# Side chains at a minibinder's interface with a DUF2004 protein

The surface in question, on a DUF2004 domain-containing protein from Clostridiaceae, is an exposed strand edge flanked by helices, with hydrophobic patches among many acidic residues. A 71-residue minibinder pairs its first strand with that edge and rests its helix alongside.

Target sequence: MLDKNTIIQNLQNEGLDEIDEIEYDDEDVIVLNFFYTFDETELDAARQFANDNAEEEKTEDEWYEECFLPYLTDMAADNIKDIVDEIGEKFDLEGEFILYEMDRDYHDQCECILVLTKKGKDVDIEQILEEIEQ

Starting binder: NNGVEILRISVLVAMQQNGETSFKVIIDFRDRRGRVRRLRLTVPEAALRELGLPEAYRKLREMGRELAASQ

Predicted structure:
Amino acid sequence: MLDKNTIIQNLQNEGLDEIDEIEYDDEDVIVLNFFYTFDETELDAARQFANDNAEEEKTEDEWYEECFLPYLTDMAADNIKDIVDEIGEKFDLEGEFILYEMDRDYHDQCECILVLTKKGKDVDIEQILEEIEQ
Amino acid sequence: NNGVEILRISVLVAMQQNGETSFKVIIDFRDRRGRVRRLRLTVPEAALRELGLPEAYRKLREMGRELAASQ
């Protein structure tokens, strides 16, 4: 039996926002939906990266789609991985996650689906996502 | 040229529990018969490691367009 409430509280304490459990028919699997919210320092870093890596003649679409948003996604992935690894050690769980493509109009957050399982349980996050989207 | 119309290409980042990262490329397109179809392509991050981040995303989108065009 996984302690969902305690796990969710720990994720909230790490700063992850709008954590919602998605019901899944397996008591050894927890599926969570949440957002990683960027602070202004992180957003400024992404802007600097995009300015440095987008050539002067690049379009606004290339600045966002090839530089700015990918940088934010990469930063979120690294930070979420650290949080998931820490949670995994604390609760003896394994975690896999997927980050959705960011929208330039809502670039202050990155949406994540996280699947936590007991160690040794094989899951396929893509299969889980397909079952949930039905 | 090929009668395929790309409607949307999305790139998602997936992280497996062993720490390996992959990109999920989702392509929505209209095929030559006019039907809206969806393709999915998974690319390990390791396959793109020689590229910088902007070049990697550019390549992922190109791979998605090429896959749809081959339908």

Binder V13 and M15 form backbone hydrogen bonds with target L99 and F97, while binder L53, P54 and Y57 cover the patch around target F49, P70 and Y71. All structures and outcomes here come from computation, with nothing measured at the bench. Each mutant is built on the running best, initially the starting binder, and compared with it.

## 1. Q17K

Binder Q17, in the loop after the first strand, lies against target E94 and E96 and hydrogen-bonds to E94. Lysine is predicted to strengthen binding greatly and is carried forward. It still touches both glutamates, and now hydrogen-bonds to target T117 and the K121 backbone. A long, positive side chain probably suits this acidic corner.

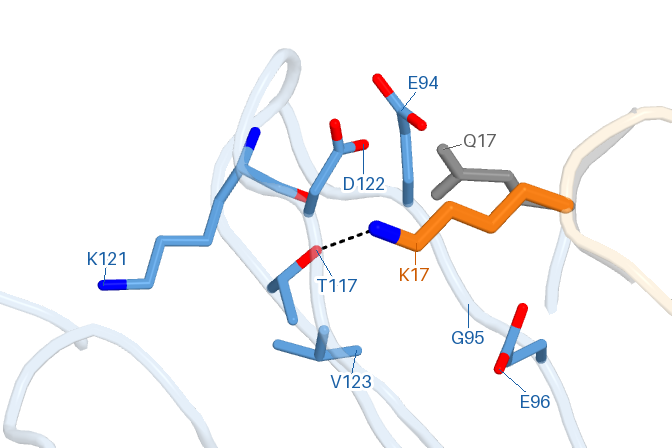
Q17K near target E94, E96, T117 and K121, with the old side chain gray, the new one orange and target residues blue. The close-ups each come from a single predicted structure, whose polar contacts are dashed; only those that persist from model to model count as bonds in the text.

## 2. S10R

On the binder's first strand, S10 only grazes target E101. Predicted affinity is much lower with arginine, so serine stays. R10 makes fuller contact with E101, which looks chemically reasonable and leaves the loss unexplained.

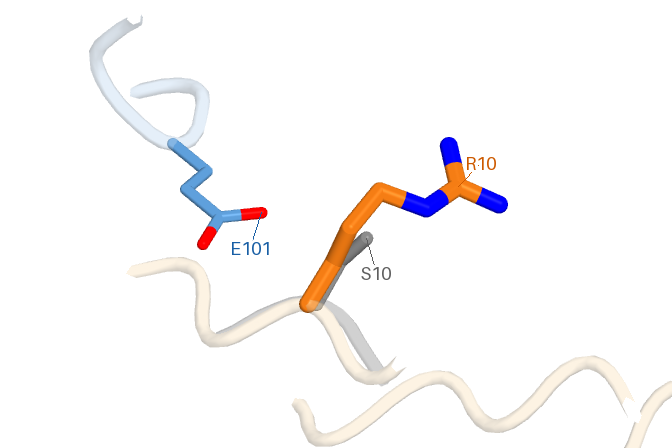
S10R beside target E101.

## 3. I9Y and Q16V

Both first-strand residues make light contact, I9 with target E101 and Q16 with target G95 and E96. The calculation strongly disfavors the pair. The mutant cannot be placed reliably on the target, and neither mutation can be singled out.

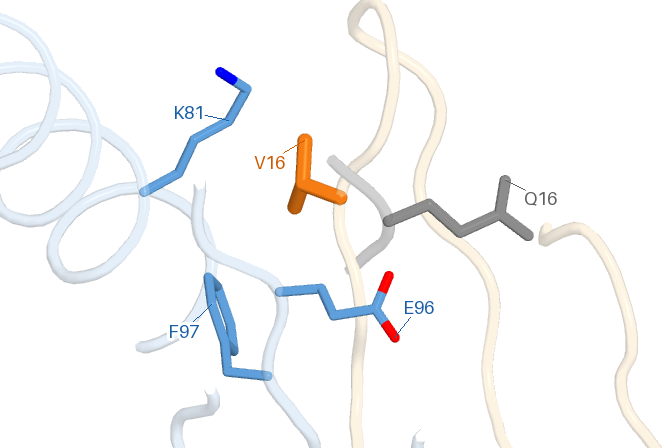
Q16V laid onto the earlier design's pose, near target K81, E96 and F97.

## 4. S10Q and M15Q

Binder S10 skims target E101, while M15 rests against target K81 and F97. This mutant is a far poorer predicted binder. Both glutamines keep the old contacts, and binder K17 even gains a salt bridge to target E94, so the contacts offer no clear explanation.

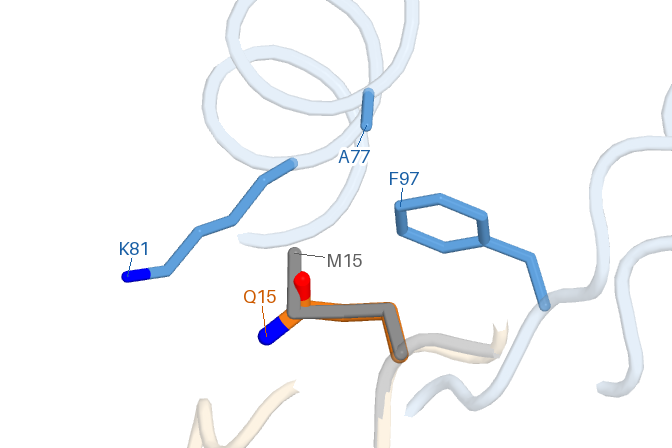
M15Q among target A77, K81 and F97.

## 5. Q16H

Binder Q16 sits at the fringe of target G95 and E96. Histidine leaves predicted affinity about the same and is not kept. Its contacts are equally faint, suggesting that neither side chain contributes much.

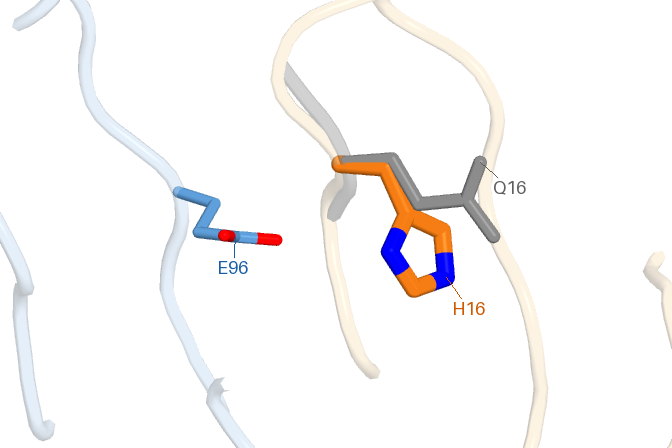
Q16H next to target E96.

## 6. V11R

Binder V11 lies in the pairing strand, in slight contact with target E101. Arginine is predicted to weaken binding sharply. No dependable bound arrangement emerges. Valine's β-branched shape favors strands, so losing it may unsettle the pairing.

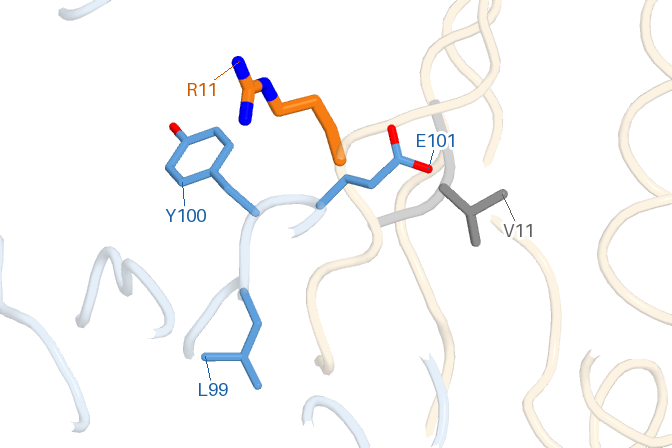
V11R superimposed on the earlier design's pose, with target L99, Y100 and E101.

## 7. K17V

Binder K17 runs past target E94 and E96 to hydrogen-bond with T117 and the K121 backbone. Valine is far inferior by the score, and lysine stays. The mutant's placement is uncertain, but a short, nonpolar side chain presumably cannot replace lysine's reach, charge and hydrogen bonds.

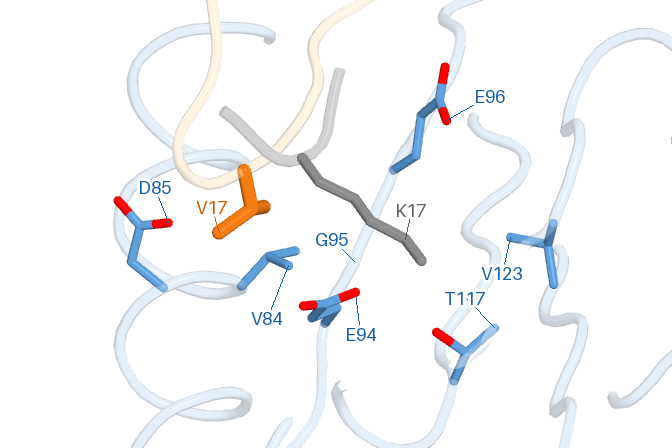
K17V with target E94, E96 and T117.

## 8. K24L

From the binder's second strand, K24 forms a salt bridge with target E126. Leucine is favored by the calculation and joins the running best. L24 only brushes target E126 and L129, but contacts appear elsewhere: binder T42 hydrogen-bonds to target E126, binder R40 meets target E130, and binder K17 forms a salt bridge with target E94. The benefit may be indirect, with the third strand settling against the target helix.

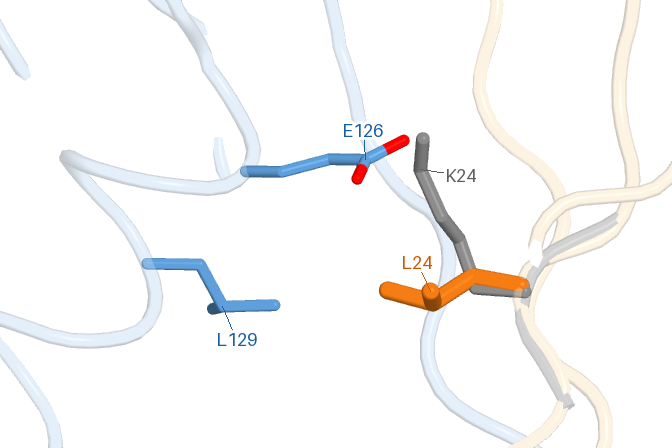
K24L facing target E126 and L129.

## 9. S10Q and A14I

In the first strand, S10 lightly touches target E101, as A14 does target F97 and I98. Predicted affinity is higher, and both mutations are carried forward. Q10 remains peripheral, whereas I14 nestles against target I98 and E126, and binder T42 adds contact with E126. A larger, strand-favoring hydrophobic residue is the plausible cause, though A14I is not tested alone.

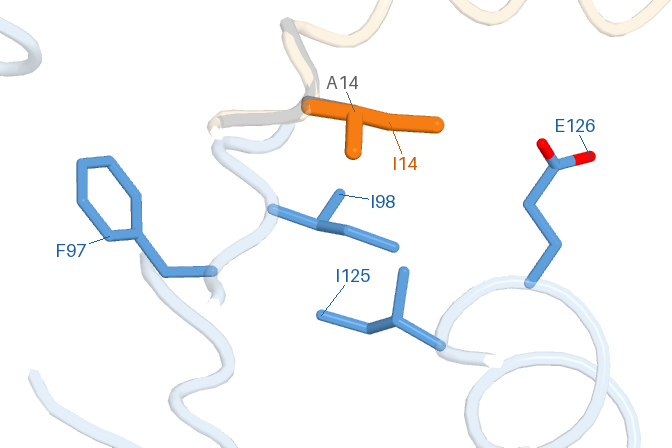
A14I among target F97, I98, I125 and E126.

## 10. I14Q and L53A

Binder I14 contacts target I98 and E126, and L53 on the binder helix covers target F49, P70 and Y71. Together the mutations are predicted to weaken binding greatly. Q14 hydrogen-bonds to target E96 and touches I98 and I125, but A53 hardly reaches the target. Binder P54 also loses target F49, and binder T42 loosens against target E126. Uncovering the aromatic patch is a likely cost, although either mutation could contribute.

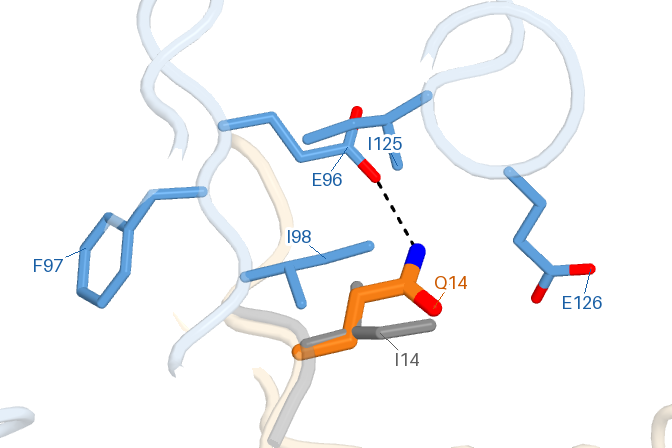
I14Q with target E96, I98, I125 and E126.

## 11. V36R

V36, on the binder's third strand, has no lasting contact with the target. The calculation is essentially indifferent to arginine, so valine remains. R36 finds no steady partner either, suggesting that positive charge away from the interface adds little.

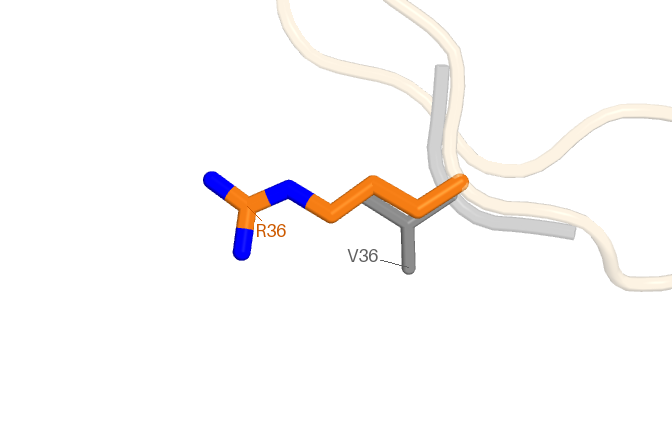
V36R, with no target residue close enough to draw.

## 12. T42L

Third-strand T42 leans on target E126 and hydrogen-bonds to it. The leucine mutant is a comparable predicted binder and is not adopted. L42 only grazes E126, and binder I14 loses its contact there too, so these interactions appear dispensable.

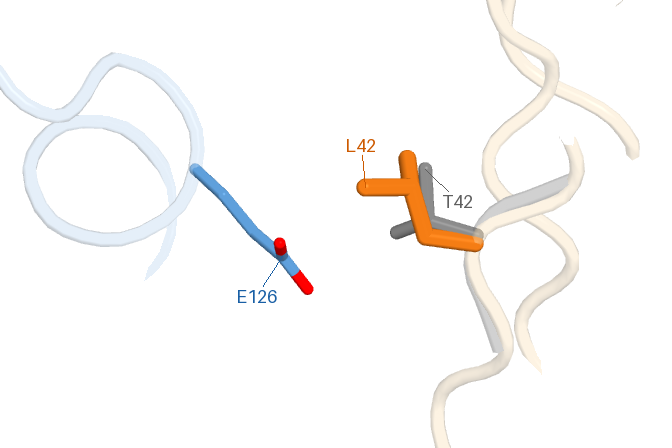
T42L beside target E126.

## 13. T42Y and R61H

Binder T42 hydrogen-bonds to target E126, and R61 on the binder helix forms a salt bridge with target E101. Predicted affinity is far lower for this pair. Both new side chains make only glancing contact with those partners, and among several other shifts, binder L12 loses contact with target L99. Since position 42 tolerates leucine, the lost salt bridge is the likelier cause, but tyrosine's bulk could also matter.

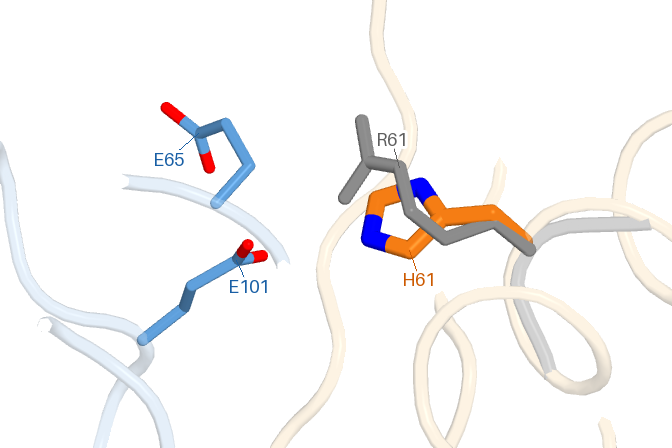
R61H near target E65 and E101.

## 14. L24Y and R58H

Binder L24 brushes target E126 and L129. On the binder helix, R58 forms a salt bridge with target E66 but sits near the like-charged target K58. The mutant is about level by the score, leaving the running best unchanged. Y24 lies against target E126 and L129 and hydrogen-bonds to E130, while H58 hydrogen-bonds to target E66. The mutations may each be neutral or may offset one another.

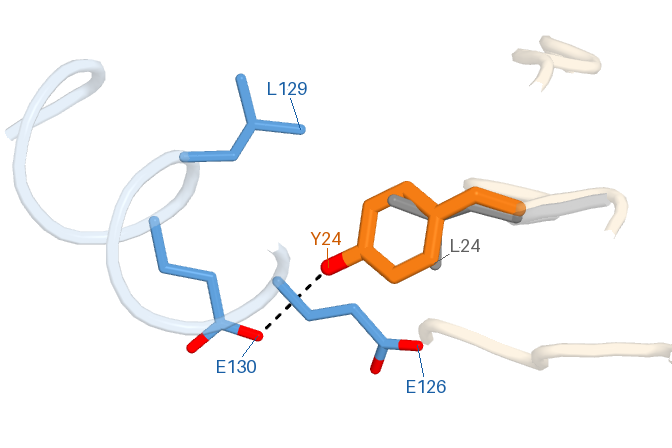
L24Y with target E126, L129 and E130.

## 15. I14R and L53F

Binder I14 sits against target I98 and E126, and binder L53 against target F49, P70 and Y71. This combination is disfavored by the calculation. R14 forms salt bridges with target E96 and E126, and F53 keeps leucine's partners while adding target D74. However, binder T42 and P54 lose close contact with target E126 and E66, respectively, so the larger side chains may disturb their neighbors' fit.

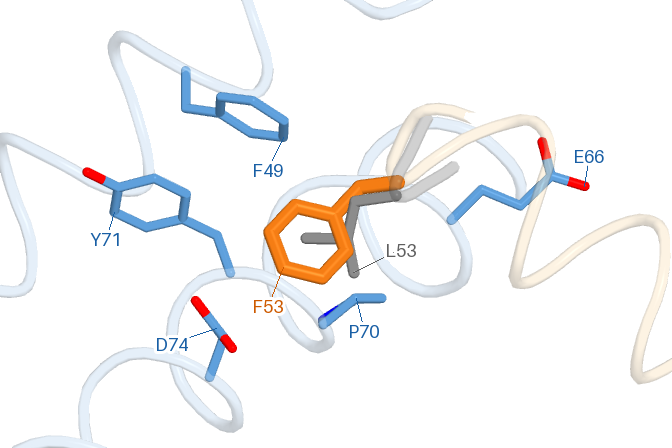
L53F among target F49, P70, Y71 and D74.

## 16. M15Q and Q16R

Binder M15 lies against target K81 and F97, while Q16 skims target K81, G95 and E96. Predicted affinity hardly moves, and neither mutation is kept. Q15 preserves methionine's contacts, R16 forms a salt bridge with target E126, and binder K17 trades a backbone hydrogen bond to target K81 for a salt bridge with target D122. The new bridges may offset a cost of M15Q, or glutamine may simply be tolerated here.

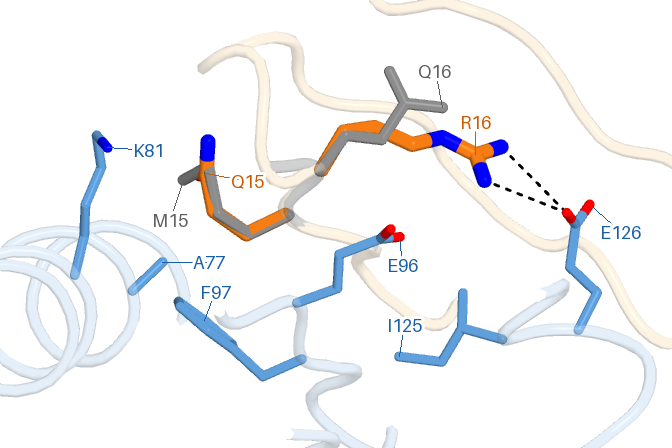
M15Q and Q16R with target K81, E96, F97 and E126.

## 17. V11I

In the running best, V11 hydrogen-bonds through its backbone to target E101. Isoleucine is neither favored nor disfavored by the calculation, so valine stays. I11 touches E101 only lightly. Its tolerance, in contrast to arginine, fits a preference for β-branched hydrophobic residues.

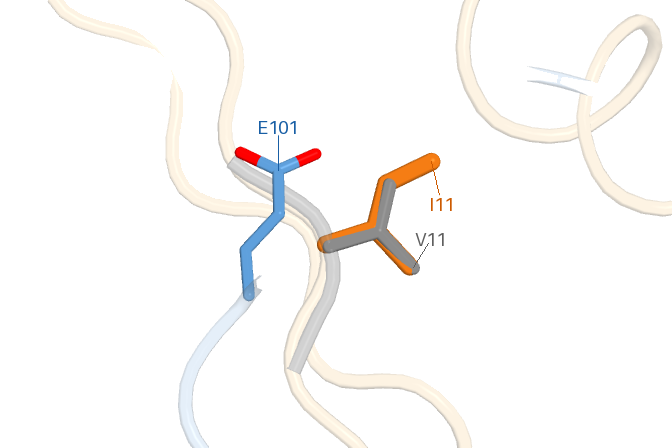
V11I next to target E101.

## 18. K17R

Binder K17 now contacts target E94 and E96 and hydrogen-bonds with target K81 and the K121 backbone. Arginine gives a similar predicted binder and is not carried forward. It retains those interactions and adds salt bridges to both glutamates, suggesting that either long, positive residue meets this site's needs.

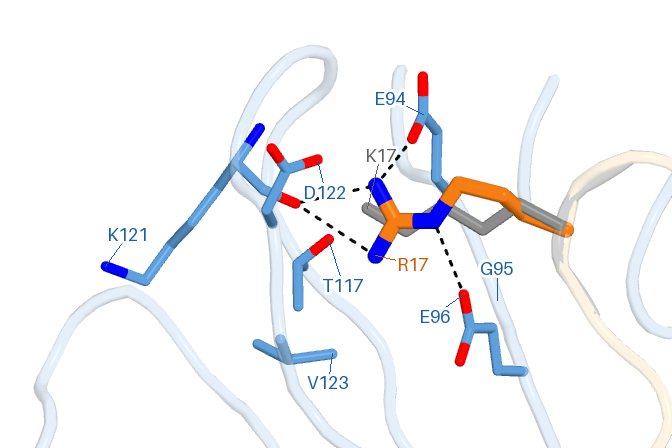
K17R near target E94, E96 and K121.

## 19. Q10R and Q16R

Both binder glutamines are peripheral, Q10 by target E101 and Q16 by target K81, G95 and E96. Predicted binding is about unchanged, and the running best stands. R10 rests against target E101 and R16 forms a salt bridge with target E126, while binder T42 loosens there. Given the large loss with S10R, arginine's effect at position 10 seems to depend on the surrounding sequence.

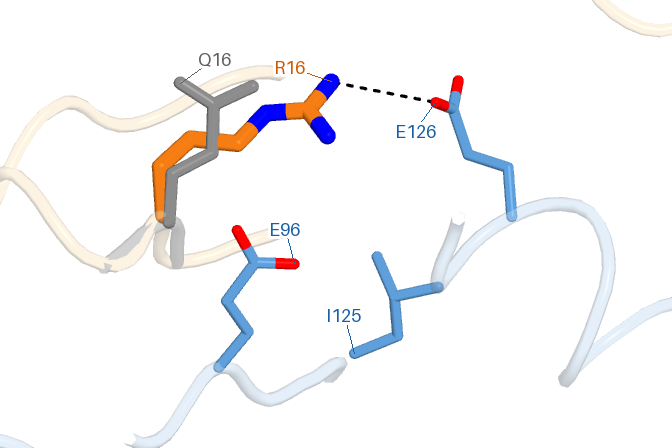
Q16R with target E96, I125 and E126.

## The overall best and what this target wants

The best design carries S10Q, A14I, Q17K and K24L, and its predicted affinity is far higher than the starting binder's.

Final binder: NNGVEILRIQVLVIMQKNGETSFLVIIDFRDRRGRVRRLRLTVPEAALRELGLPEAYRKLREMGRELAASQ

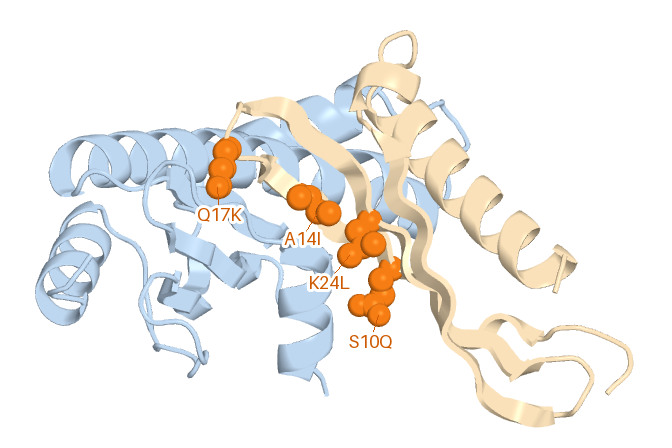
The whole final complex, with the target pale blue, the binder pale orange and side chains that differ from the start as orange spheres.

In this confidently modelled complex, binder residues 11 to 15 run along target F97 to E101. The predictions favor keeping that strand pairing, with valine or isoleucine at binder position 11 and probably isoleucine at 14, over target I98. The clearest preference is for lysine or arginine at binder position 17, beside target E94 and E96. At binder position 24, leucine is favored over lysine, while binder R38 and R40 form salt bridges with target E133 and E130.

On the binder helix, the predictions favor retaining L53 on the aromatic patch and R61 opposite target E101, though both inferences rest on double mutants. Binder positions 16, 36 and 42 each accept a single substitution with little predicted effect.

The calculations argue against valine at 17 and arginine at 11, and suggest caution with arginine at 10, polar residues at 14 or a size change at 53. Although the surface is acidic, extra salt bridges often bring no predicted gain, so positive charge is favored only at particular sites, around a well-fitted hydrophobic strand.